How does a small protein grip a surface where charged side chains, already well solvated by water, are mixed with nonpolar ones across helices, strands and loops? That was the problem a ketosteroid isomerase homolog from Jiangella posed for a nanobody. Every structure and outcome here came from a prediction model, and real binding may differ.

The target sequence was: MDTTEITALLDARSAAIHAKDLDRLMSFYADDIVYFDVVPPLFYAGADAMRDRFADWFARWSGPIGQQTEDVHVEDGGDVAVVRMLIRTSGTLATGREVGYWVRATDGLRRGAGGWTIAHEHVSLPVEFPQGTAAMHLVPGG

The starting nanobody was: QVQLVESGGGLVQAGGSLRLSCAASGSSIAGIPMGWYRQAPGKQRELVAAIFMGNYTDYADSVKGRFTLSRDNAKNTVYLQMNSLKPEDTAVYYCNVVGSSRYWGQGTQVTVSS

Structure prediction before any mutation:
Amino acid sequence: MDTTEITALLDARSAAIHAKDLDRLMSFYADDIVYFDVVPPLFYAGADAMRDRFADWFARWSGPIGQQTEDVHVEDGGDVAVVRMLIRTSGTLATGREVGYWVRATDGLRRGAGGWTIAHEHVSLPVEFPQGTAAMHLVPGG
Amino acid sequence: QVQLVESGGGLVQAGGSLRLSCAASGSSIAGIPMGWYRQAPGKQRELVAAIFMGNYTDYADSVKGRFTLSRDNAKNTVYLQMNSLKPEDTAVYYCNVVGSSRYWGQGTQVTVSS
């Protein structure tokens, strides 16, 4: 299986996020998407809920949202694929603060008549115990 | 269309506290990113505090630790608790949907005397 189509989808998704193009971003996701974010609630079900979450997320930034992907691995099963990666999200928040942090992401994709779509997405941060706090400072490669 | 009315401003001595209210009508503000802005004479309007989905809040460095934003969805109202006020906090304070140019109200004046 040629993974070029999936990596092109990931690049296009990063570009849509960078531009805060909500309609374009949502076009990569299945209508029945199940999405696990780093923020409550425990999950988002369906494209409408995910769209509302992304709109809220876009509002947190005063400019473009940087997306740098690393350690991308595609496990291709023909009509289903799993992608895991590390993503650096960066930019200027609406309050003027500049931030950058790495998250872990896993996408479950389905191949349909119109190409690949994301049917499940899981984004996470490690939790430091005993405090129970997200480890926002970790970077790839250590 | 949402309408926003600011209140709670006034004259206060440095080190004092005020609580601003932003009452919304016409539409629910639950789940909508809301912010408090301020504009001092001759200066650009600046976002000082914002609240997003999941009650995530963020603050400009100039007010962090002194101002606390909260939301009461039942009253369709957003609050800004301002503590340890300084003369440089003197401004007209406005609330609005974060990133919107549409819903500006009259604002509420905060004056902090030394």

Numbering ran sequentially along each chain, without an antibody scheme. Each mutant was compared with the baseline, the best design so far. The starting nanobody could not be placed reliably on the target, so its residues had no assignable contacts.

The first mutant changed G to K at position 31 in CDR1, plus F to M at 52 and Y to Q at 56 in CDR2. Predicted affinity fell, and no dependable pose emerged to explain why.

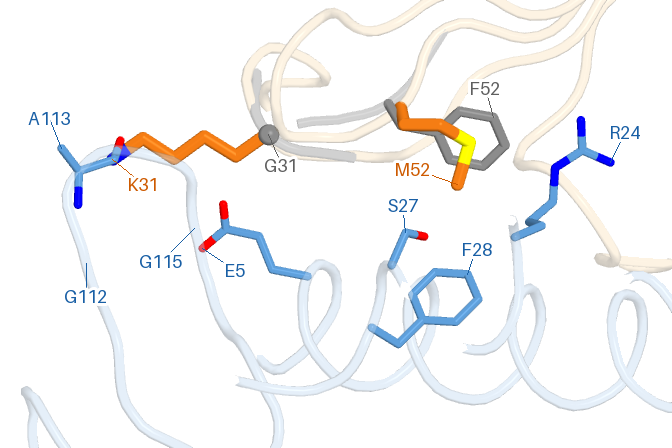
G to K at 31 and F to M at 52 are overlaid near target R24, S27 and F28, with old side chains gray, new ones orange and target residues blue. Only one of the repeated predictions is pictured each time, with dashes for its possible hydrogen bonds; the description keeps to bonds found in a majority of the models.

The next mutant stayed within CDR2: F to L at position 52, and Y to F at both 56 and 59. It was expected to be a weaker binder. Shedding a ring and the hydroxyls left its placement unresolved.

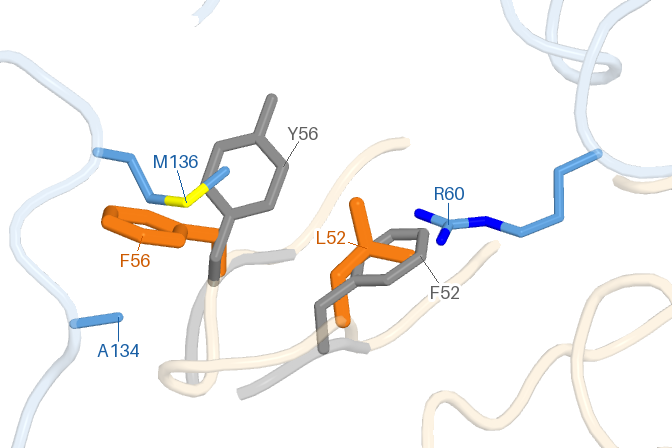
F to L at 52 and Y to F at 56 are overlaid near target R60, A134 and M136.

Another paired F to M at position 52 with Y to F at 56. This was computed to be unfavorable, again without a trustworthy interface to interpret.

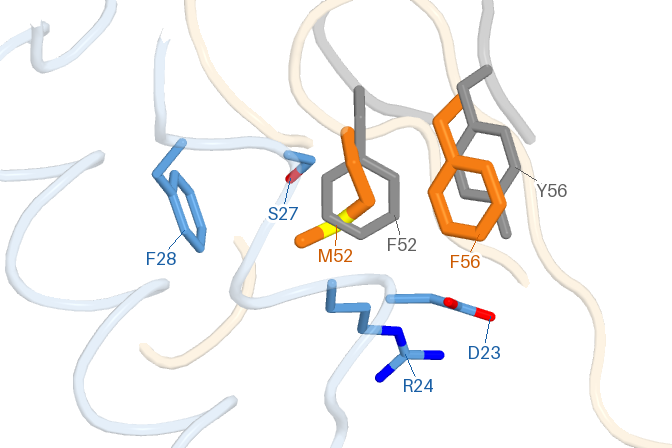
F to M at 52 and Y to F at 56 are overlaid near target D23, R24 and F28.

Then came F to R at position 52 with Y to H at 59. These more polar residues were predicted to be damaging, and the binding mode stayed uncertain.

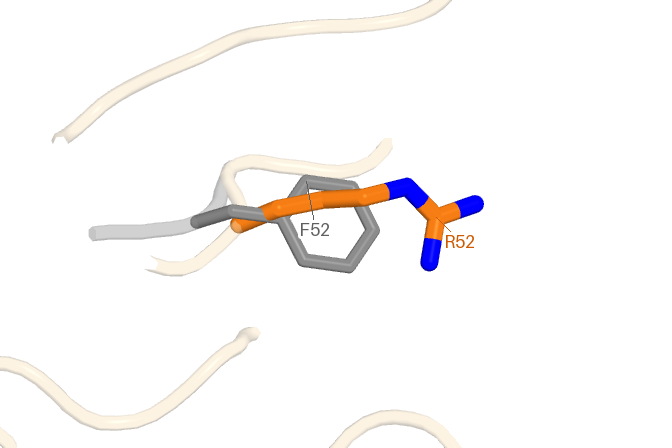
F to R at 52 appears in an overlay, with no target residue nearby.

D to N at position 58 with Y to E at 59 shifted a negative charge one step along CDR2. Predicted affinity dropped, with no credible contacts to suggest a cause.

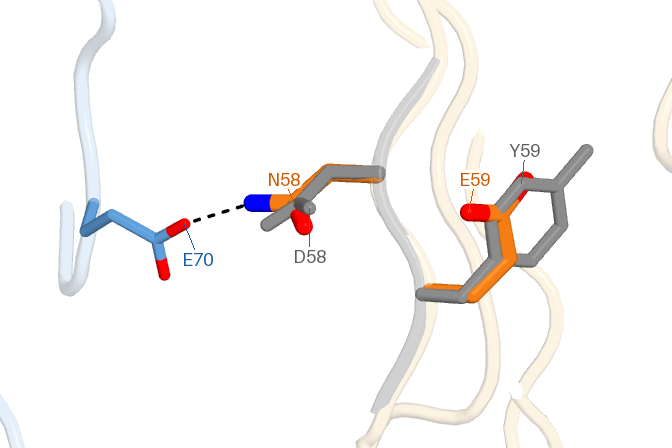
D to N at 58 and Y to E at 59 are overlaid near target E70.

A related mutant took D to E at position 58 and Y to S at 59. It was computed to be unfavorable and found no settled pose, leaving the starting sequence as the baseline.

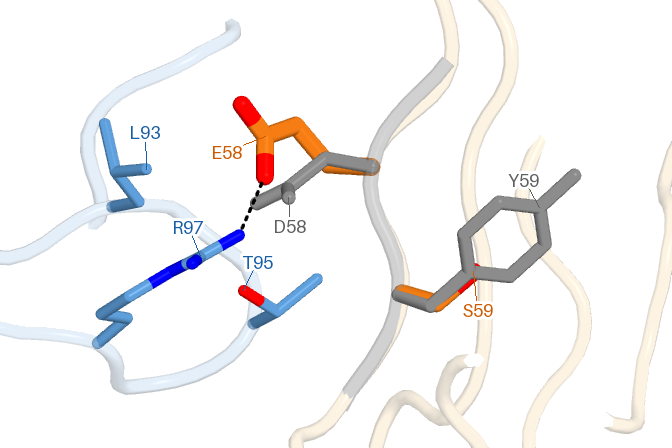
D to E at 58 and Y to S at 59 appear with target L93, T95 and R97.

Next was a lone CDR2 substitution, Y to V at position 56. Predicted affinity rose, and this became the baseline. The nanobody now had a defined pose, with V56 grazing target V39 and R60. Such light contact suggested that removing the bulky ring mattered more than anything valine added.

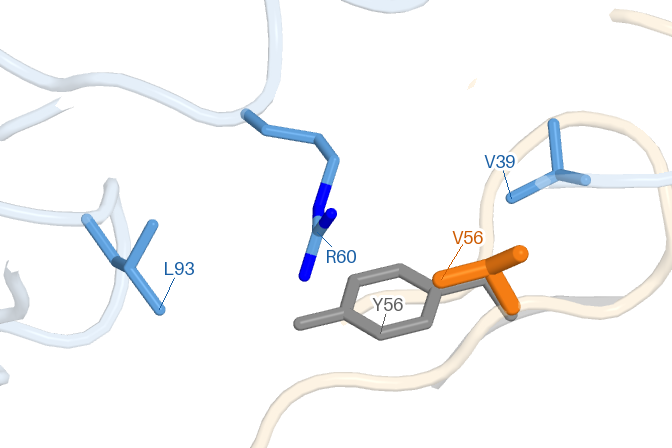
Y to V at 56 appears with target V39, R60 and L93.

On that background came Y to D at position 59, where tyrosine had only brushed target T95 and R97. The substitution was predicted to stabilize the complex and was kept. D59 made backbone hydrogen bonds with both residues and a salt bridge with R97, while binder V56 settled against target V39. Charge pairing probably helped, though context seemed to matter: glutamate here had not rescued the earlier mutant carrying Y56 and N58.

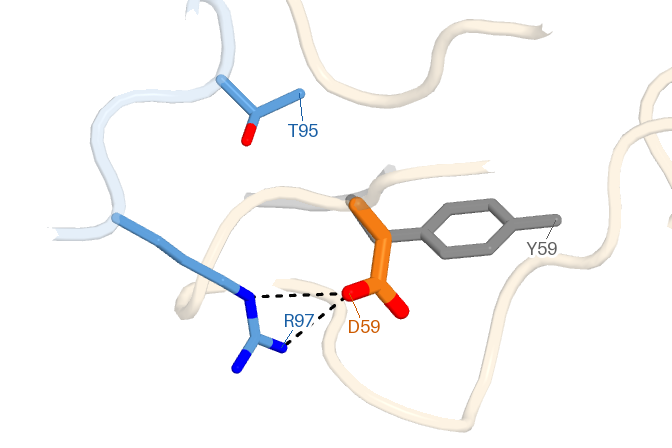
Y to D at 59 appears with target T95 and R97.

M to L at position 53 altered a CDR2 residue that lay against target R53 and D56, with a backbone hydrogen bond to D56. The mutant was expected to be a weaker binder, so methionine stayed. Leucine preserved the D56 interactions but lost the packing against target R53, perhaps because its branched side chain reached less far.

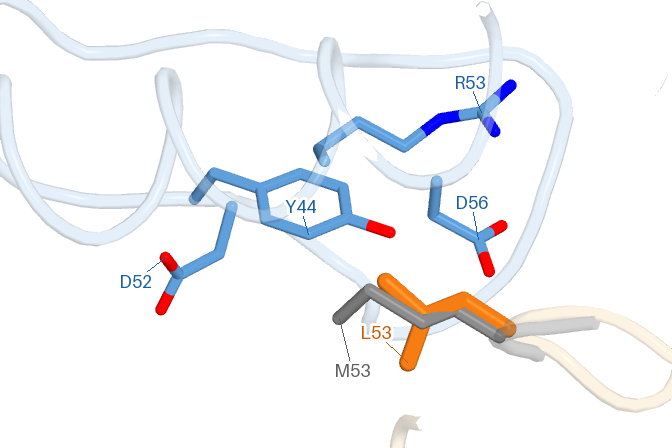
M to L at 53 appears with target Y44, D52, R53 and D56.

The following mutant combined A to S at position 30 in CDR1 with G to Y at 54 in CDR2. The alanine had no lasting target contact, and the glycine just skimmed target P40. The pair was predicted to be advantageous and joined the baseline. Y54 rested against target P40, P41 and Y44, while S30 remained unengaged. Aromatic rings pack well against prolines, making tyrosine the likelier contributor, although neither substitution was tested alone.

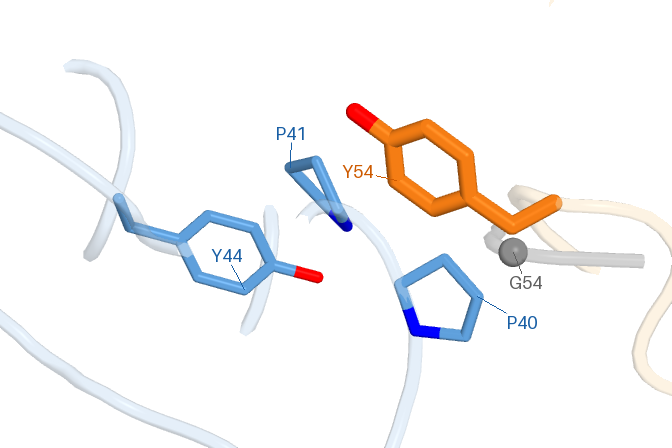
G to Y at 54 appears with target P40, P41 and Y44.

Y to T at position 54 and D to G at 59 then replaced both the ring on that proline patch and the acid paired with target R97. Predicted affinity fell sharply, and both were discarded. The nanobody no longer had a reliable pose, plausibly through lost packing, lost charge pairing or both.

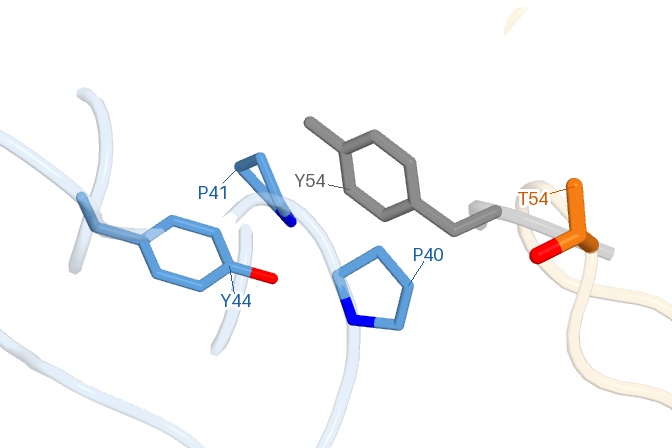
Y to T at 54 is overlaid on the earlier pose, beside target P40, P41 and Y44.

M to V at position 34 in CDR1 and N to G at 55 in CDR2 involved residues with no persistent target contact. Together they were computed to be favorable and were carried forward. Neither new residue engaged the target, so contacts did not explain the gain. Glycine might have eased the turn beside binder Y54.

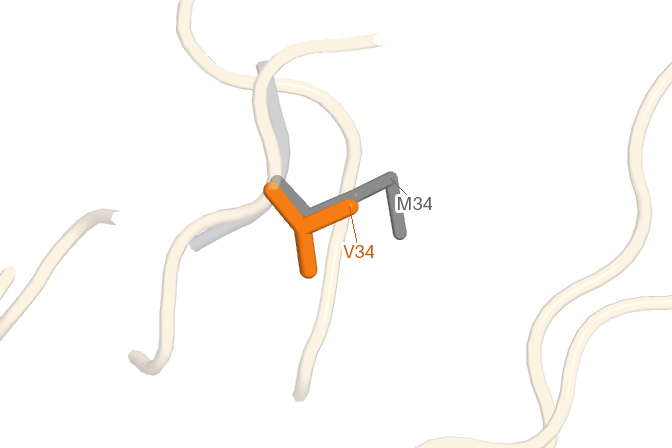
M to V at 34 appears with no target residue nearby.

Next came M to R at position 53, where methionine now had packing and a backbone hydrogen bond with target D56. This was predicted to destabilize the complex and was set aside. Arginine kept those interactions, but neighboring binder F52 lost its packing against D56, a possible source of the penalty.

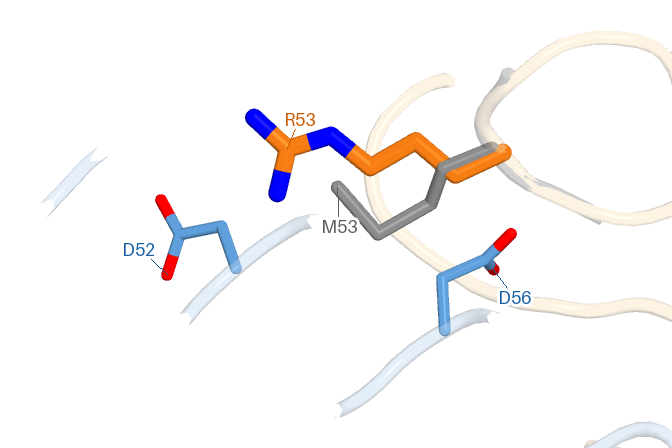
M to R at 53 appears with target D52 and D56.

Another mutant combined M to R at position 53 with G to T at 31 in CDR1 and G to Q at 99 in CDR3. The methionine lay against target D56, and neither glycine had a steady partner. Predicted affinity rose, and all three entered the baseline. Binder R53 held on to D56 and added packing and a salt bridge with target D52. Q99 hydrogen-bonded to the backbone of target A59 and W61 and leaned on A94, while T31 made no lasting contact. Since arginine alone had been unfavorable, the gain apparently needed one or both companions, with the contacts pointing toward glutamine.

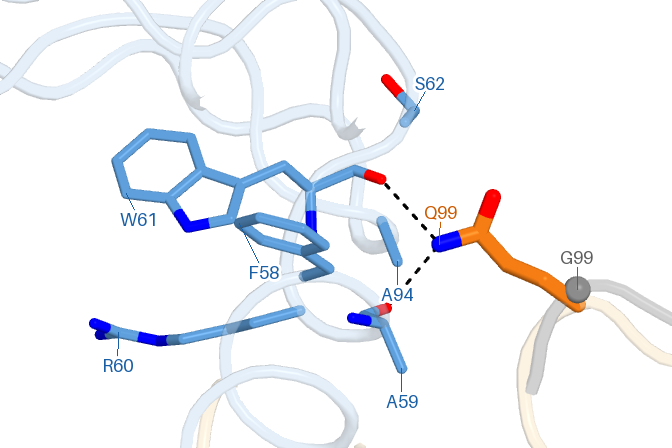
G to Q at 99 appears with target A59, W61 and A94.

F to S at position 52 replaced a CDR2 ring lying across target D56, A59 and R60. The mutant was expected to be a far weaker binder and was dropped. Its placement became uncertain, suggesting that a small polar side chain could not supply the ring's broad packing.

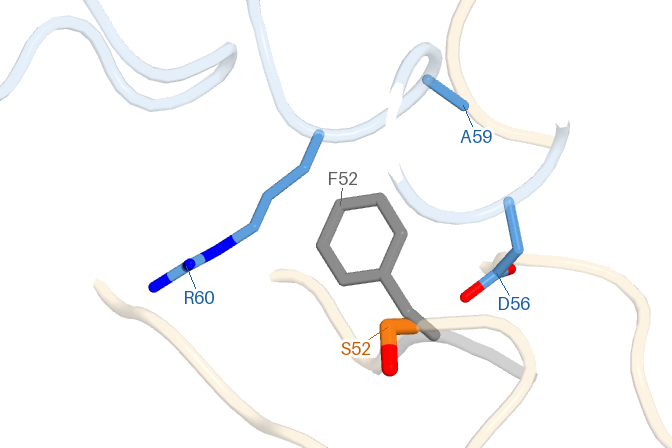
F to S at 52 is overlaid on the earlier pose, beside target D56, A59 and R60.

The best design overall carried S30, T31, V34, R53, Y54, G55, V56, D59 and Q99. It had a confidently modelled interface and was predicted to bind far better than the start.

Its sequence was: QVQLVESGGGLVQAGGSLRLSCAASGSSISTIPVGWYRQAPGKQRELVAAIFRYGVTDDADSVKGRFTLSRDNAKNTVYLQMNSLKPEDTAVYYCNVVQSSRYWGQGTQVTVSS

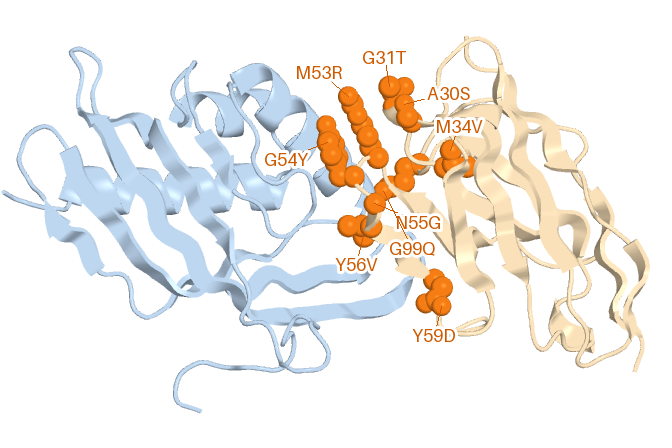
The whole final complex shows the target in pale blue and the binder in pale orange, with substituted side chains as orange spheres.

So what did this target want? The predictions favored an interface centered on CDR2, with an aromatic ring at 52 against the target's helix, another at 54 by target P41 and Y44, and a compact valine at 56. Around these they favored complementary charges: binder D58 with target R60, binder D59 with target R97, and, alongside T31 and Q99, binder R53 with target D52. An amide at 99 reached the target backbone, while framework L47 and A60 packed against target T95 and framework D61 paired with R97. The predictions argued against shrinking 52 to serine, stripping the ring at 54 and the acid at 59 together, keeping a bulky ring at 56, or placing leucine or arginine at 53 without other changes.